Designing a nanobody against CcmA

The target was the heme ABC exporter ATP-binding protein CcmA from Alphaproteobacteria.

Target sequence: MTDGTKPSAPAVEARDISLRRGGRTIVAGVTFAVNPGDLYLLHGPNGSGKTTLLRALAGFSRPACGSLKRAVGRTILLGYADAVKAAFTAKENIDFWGALYGAAPATVERAISQLRIFPFLNQRTGTLSSGQRRRLALCRVVISRRPIWLLDEPTAGMDAASVATAVDLIAGHCRSGGSAVVATHEALPFAGARTITLADAA

Starting nanobody, numbered sequentially along the chain: QVQLQESGGGLVQAGGSLRLSCAASGYTGSFAFWGWYRQAPGKEREFVAAILLASIIMYADSVKGRFTISRDNAKNTVYLQMNSLKPEDTAVYYCAADIREDFDSEYWGQGTQVTVSS

All structures and effects on binding described here were computed predictions, not measurements.

Step 1, p.Ala32Pro + p.Met58Lys, was predicted to be helpful and became the baseline. In the binder's CDR2, Met58 had rested against target Asp95 and Phe96. The pose shifted, and Lys58 lay against target Phe88 and formed a salt bridge with Glu92, while binder Leu52 and Leu53 gained hydrophobic contacts. CDR1 residue 32 only grazed target Phe96 before and after, so the new charge pair seemed the likelier cause, though it was not isolated.

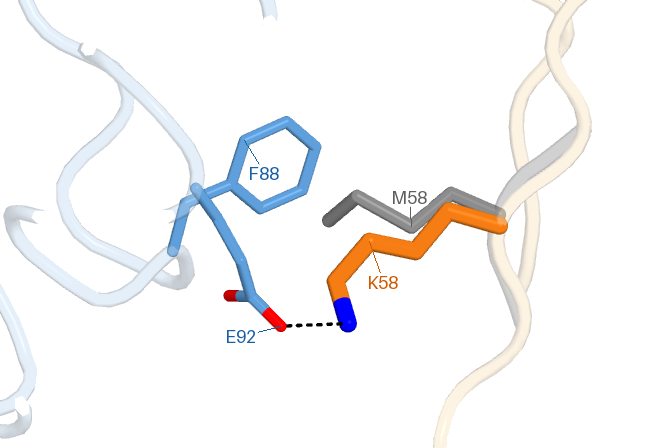
Binder p.Met58Lys beside target Phe88 and Glu92, with the old binder laid onto the new pose, the old side chain gray, the new one orange and target residues blue. In every panel, a dashed line is a polar contact in that particular model; the discussion ignores those that don't recur across predictions.

Step 2 made p.Arg100Asn + p.Asp104Glu in CDR3, a pair predicted to be very helpful and carried forward. Binder Arg100 had touched target Phe60 but sat near the similarly charged Arg55. Neutral Asn100 made no lasting contact, plausibly relieving that repulsion. Glu104 gave up the aspartate's salt bridge to target Arg55, only brushing it and Gly79. Binder Asp102 now met target Phe60, and binder Phe103 exchanged target Lys85 for Leu100 and Arg140.

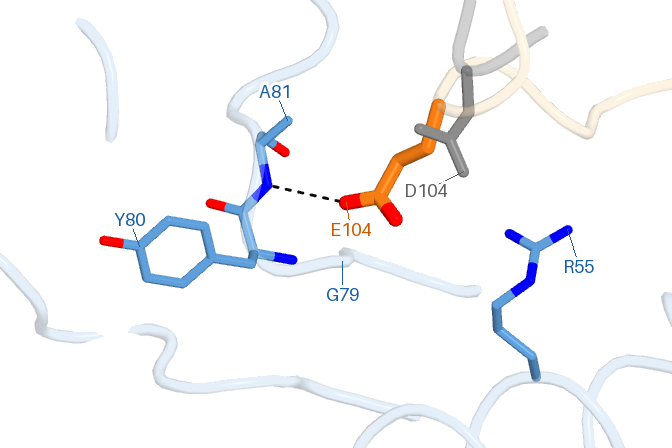
Binder p.Asp104Glu with target Arg55, Gly79, Tyr80 and Ala81.

In step 3, p.Pro32Thr + p.Leu53Ile + p.Glu101Lys + p.Glu106Arg was predicted to be very harmful. The variant could not be placed reliably. In the baseline, CDR3 Glu101 and Glu106 had paired with target Arg146 and Lys85, respectively, so reversing both charges may have turned attraction into repulsion. Reshaping binder Leu53, which lay on target Phe96, Ala99 and Leu100, could also have contributed.

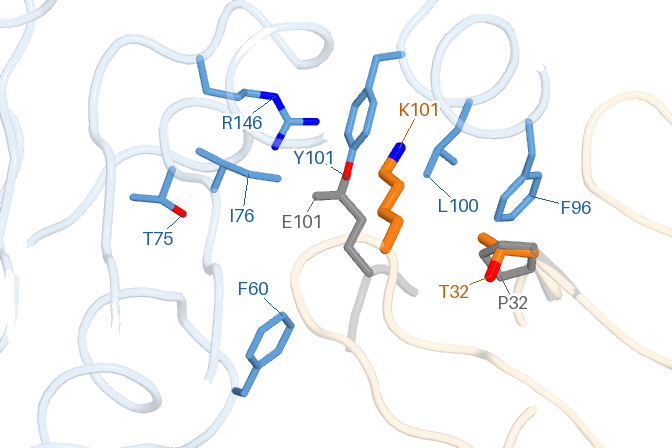
Binder p.Glu101Lys + p.Pro32Thr laid onto the baseline pose, with target residues including Phe96, Leu100 and Arg146.

Step 4, p.Pro32Ala + p.Ser55Val, was very harmful in the prediction. Binder residue 32 still skimmed target Phe96 and Leu100, and CDR2 residue 55 had no stable partner in either form. Elsewhere, binder Leu53 lost target Phe96 and Ala99, and binder Lys58 lost its bridge to Glu92. These losses may have outweighed new contacts from binder Phe33 and Tyr37, but their origin was unclear.

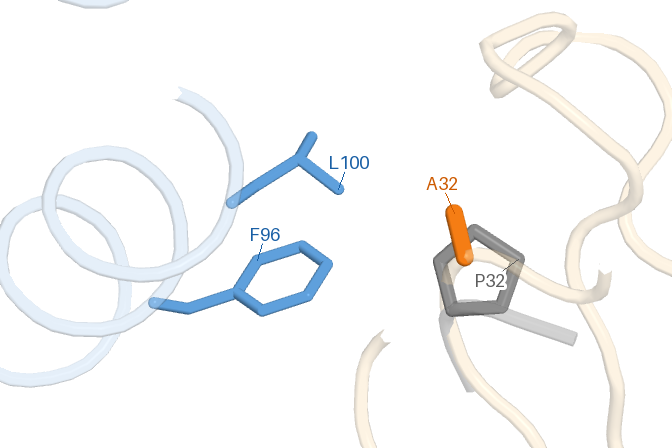
Binder p.Pro32Ala beside target Phe96 and Leu100.

Step 5 combined p.Trp34Met + p.Glu101Asp + p.Phe103Ile + p.Glu104Asp and was predicted to be harmful. In CDR3, Phe103 had covered target Phe96, Leu100 and Arg140, whereas the smaller Ile103 kept only Arg140. Binder Asp101 preserved the bridge to target Arg146, Asp104 hydrogen-bonded to the target's Gly79 backbone, and CDR1 residue 34 remained without a steady partner. Reduced hydrophobic contact in this combination was a possible cause.

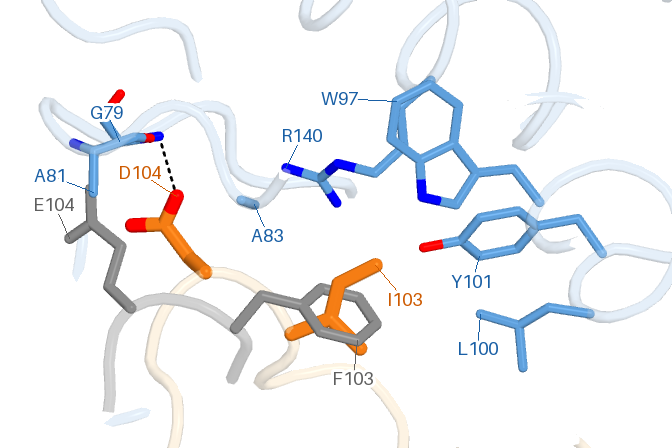
Binder p.Phe103Ile + p.Glu104Asp among target residues including Gly79, Leu100 and Arg140.

For step 6, p.Asp102Val + p.Glu104Asp, the predicted effect was very harmful. Binder Val102 kept target Phe60 and added Ala83, and Asp104 recovered its bridge to target Arg55. However, binder Phe103 left target Leu100 and Arg140 for Ala83, Val84 and Lys85. This partly undid the CDR3 arrangement of step 2, which may have cost more than the new contacts supplied.

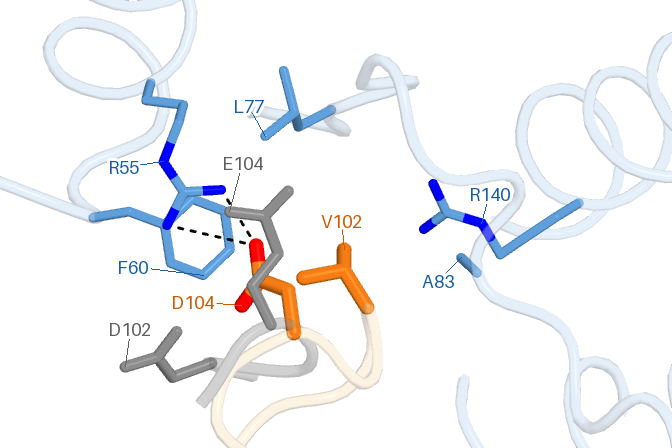
Binder p.Asp102Val + p.Glu104Asp near target Arg55, Phe60 and Ala83, with the old binder laid onto the new pose.

The replacements of step 7, p.Lys58Arg + p.Glu106Ala, were predicted to be very harmful. Binder Arg58 still paired with target Glu92 but no longer leaned on Phe88. Ala106 could not maintain the salt bridge to target Lys85 and scarcely reached Val84, while binder Phe103 lost target Arg140. Either the bulkier arginine tip or the missing acid could have been responsible.

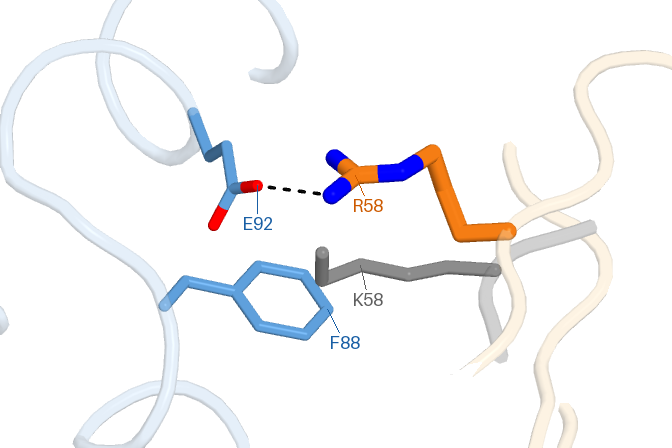
Binder p.Lys58Arg with target Phe88 and Glu92.

Step 8 introduced p.Phe33Leu + p.Leu52Asp + p.Asp102Ser + p.Ser105Asp, with a very harmful predicted result. No dependable pose emerged, leaving only the old contacts as evidence. Binder Phe33 had lain against target Lys85 and binder Asp102 against target Phe60, while Ser105 had no regular partner. Binder Leu52 had sat on target Phe88 and Phe96, and burying a carboxylate against those rings would probably have been costly.

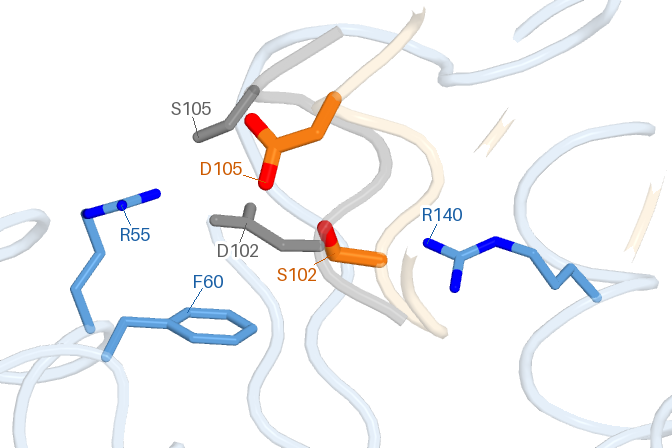
Binder p.Asp102Ser + p.Ser105Asp with target Arg55, Phe60 and Arg140.

Step 9, p.Pro32Ala + p.Phe103Ile + p.Ser105Thr + p.Glu106Gln, was predicted to be helpful, and all four replacements entered the baseline. Binder Ala32 settled onto target Phe96, and Ile103 onto target Ala83, Leu100 and Arg140. Thr105 and Gln106 only brushed target Arg55 and Lys85, respectively, and the salt bridges from binder positions 101 and 106 disappeared. In exchange, binder Asn100 reached target Leu100, and Glu104 gained target Leu78 and a hydrogen bond to the Gly79 backbone. A closer CDR3 fit may have repaid the lost charge pairs. Ala32 and Ile103 had both appeared in harmful combinations, so their effects apparently depended on the accompanying replacements.

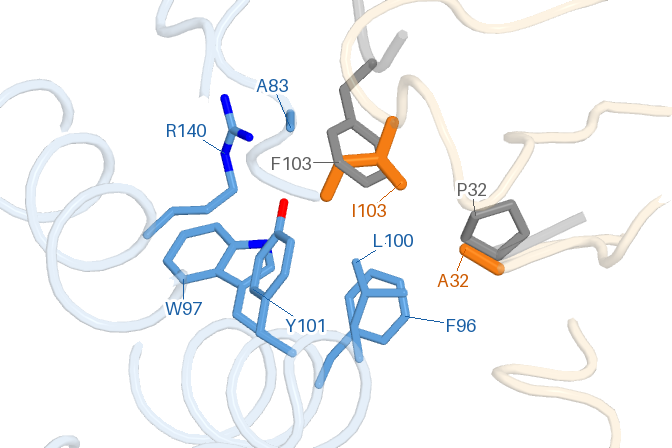
Binder p.Phe103Ile + p.Pro32Ala among target residues including Ala83, Phe96, Leu100 and Arg140.

In step 10, p.Ser55Val + p.Asn100Thr was predicted to be harmless, with essentially no change, and the baseline stood. Binder residue 55 still lacked a steady contact, and Thr100 touched target Leu100 more lightly than asparagine had. Close packing from binder position 100 therefore seemed dispensable.

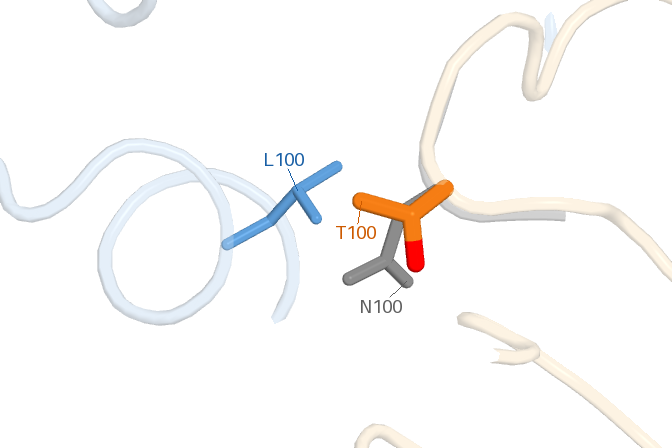
Binder p.Asn100Thr beside target Leu100.

Step 11 tried p.Ile103Leu + p.Glu104Asp, which was computed to be harmful. Binder Leu103 kept target Ala83 and Leu100 but lost Arg140. Asp104 retained the hydrogen bond to target Gly79 and a salt bridge with Arg140, yet lacked glutamate's packing against Leu78, Ala81, Asp82, Ala83 and Arg140. Since charge was unchanged, side-chain length and branching probably mattered here.

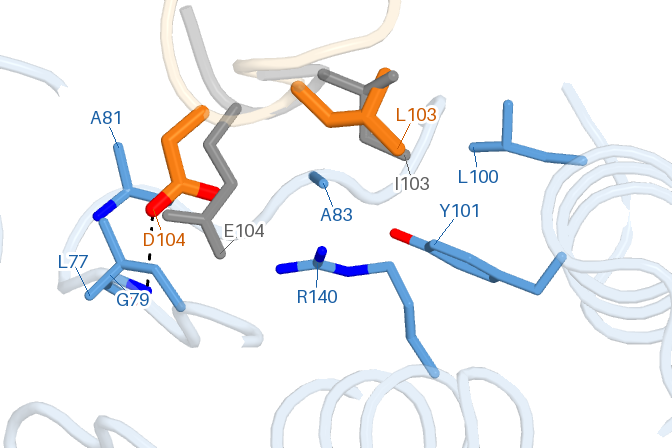
Binder p.Glu104Asp + p.Ile103Leu with target residues including Gly79, Ala83, Leu100 and Arg140.

Step 12 altered CDR2 with p.Leu52Val + p.Leu53Phe and was predicted to be very harmful. Binder residue 52 still touched target Phe88 and Phe96, and residue 53 still touched target Phe96, Ala99 and Leu100. The contacts thus did not explain the result, although the shorter valine or the larger ring may have fitted this surface less well.

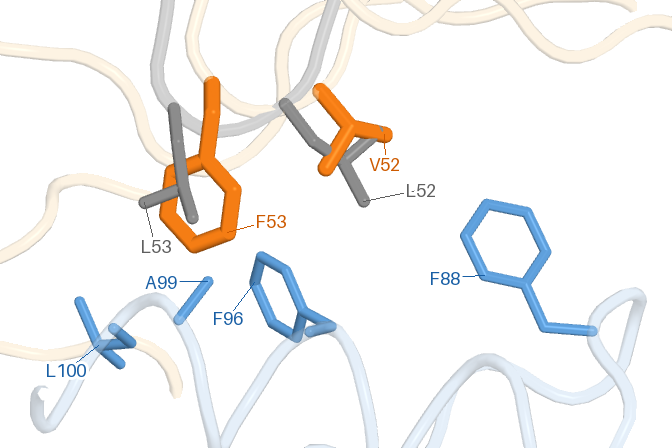
Binder p.Leu53Phe + p.Leu52Val against target Phe88, Phe96, Ala99 and Leu100.

With p.Leu52Ala + p.Asn100Asp + p.Asp102Ser + p.Glu104Asp, step 13 was very harmful in the modelled complex. The pose moved, though binder Ala52 stayed on target Phe88 and Phe96. Ser102 lost the aspartate's bridge to target Arg55 and its firm contact with Phe60. Binder Asp104 took over Arg55, abandoning the target's Leu78 to Ala83 stretch and Arg140. Binder residues 100 and 103 loosened from target Leu100, and framework Phe47 left target Phe88. The losses were too widespread to assign to one replacement.

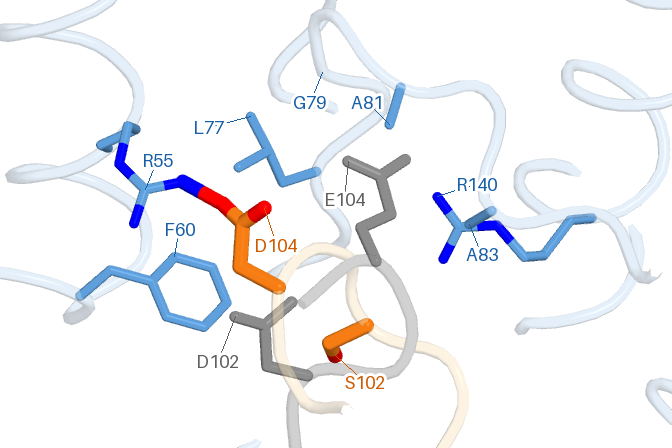
Binder p.Glu104Asp + p.Asp102Ser with target residues including Arg55, Phe60, Gly79 and Arg140.

Step 14, p.Asp98Glu + p.Glu104Asp, was predicted to be very harmful. Both CDR3 acids kept their salt bridges, Glu98 with target Lys85 and Asp104 with target Arg140. The shorter Asp104, however, lost glutamate's packing and its hydrogen bond to target Gly79. Preserving charge pairs was apparently not enough, and the added length at binder position 98 may also have mattered.

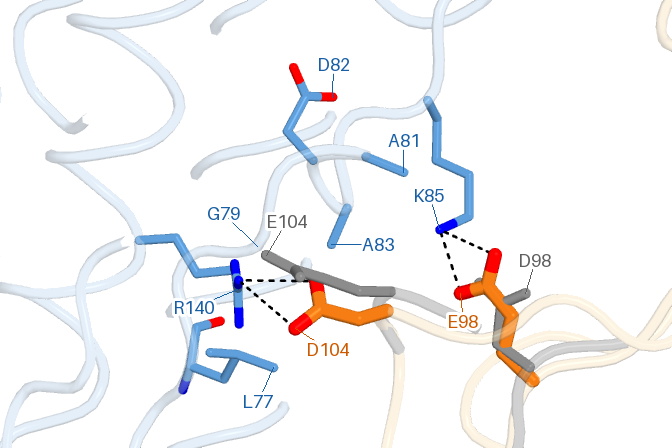
Binder p.Glu104Asp + p.Asp98Glu with target residues including Gly79, Lys85 and Arg140.

In step 15, p.Asp98Val + p.Ile103Leu had a very harmful predicted effect. No trustworthy pose was obtained. Valine could not supply binder Asp98's salt bridge to target Lys85, which may have left that lysine without a countercharge. Leucine at binder position 103 had also featured in harmful step 11 and could have shared the responsibility.

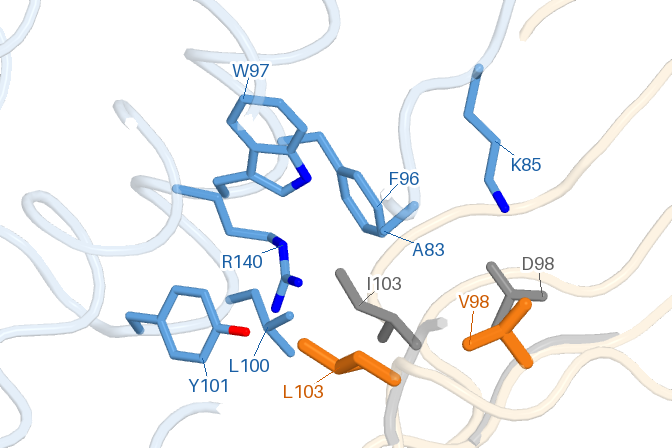
Binder p.Ile103Leu + p.Asp98Val laid onto the baseline pose, with target residues including Ala83, Lys85, Leu100 and Arg140.

The best design was that of step 9, predicted to bind far better than the start and modelled with a confident interface. It carried p.Met58Lys + p.Arg100Asn + p.Phe103Ile + p.Asp104Glu + p.Ser105Thr + p.Glu106Gln, position 32 having returned to alanine.

Final sequence: QVQLQESGGGLVQAGGSLRLSCAASGYTGSFAFWGWYRQAPGKEREFVAAILLASIIKYADSVKGRFTISRDNAKNTVYLQMNSLKPEDTAVYYCAADINEDIETQYWGQGTQVTVSS

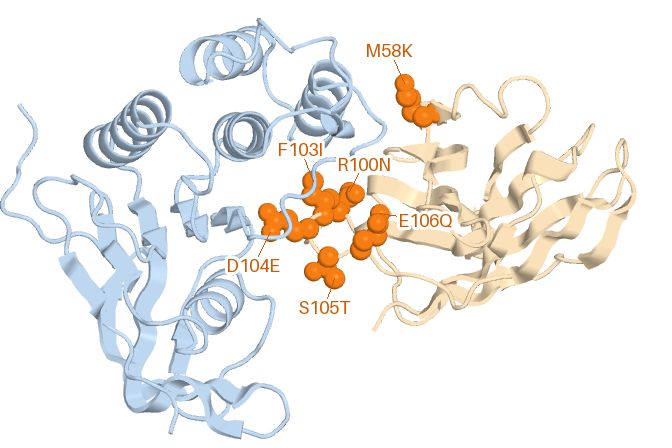
The whole final complex, with the target pale blue, the binder pale orange and side chains that differ from the start as orange spheres.

Overall, the predictions favored aliphatic side chains on the target's hydrophobic surface: binder Leu52 and Leu53 across target Phe88, Phe96, Ala99 and Leu100, and, in the final setting, binder Ile103 on target Ala83, Leu100 and Arg140. Binder Ala32, Phe33 and Phe47 added packing. Around these they favored complementary charges, with binder Lys58, Asp61, Asp98, Asp102 and Glu104 facing target Glu92, Arg124, Lys85, Arg55 and Arg140, respectively. Glutamate's reach at binder position 104 appeared valuable, since every combination that restored aspartate was predicted to be harmful. Binder position 100 accepted either neutral polar residue tried.

No replacement was made alone, and binder Phe47 and Asp61 were never varied, so these preferences remained inferences. Within that limit, the predictions favored avoiding positive CDR3 charges near the target's basic residues, an acid against its aromatic rings, removal of binder Asp98 or Asp102, and even conservative changes of size at binder positions 52, 53, 58, 98 and 104.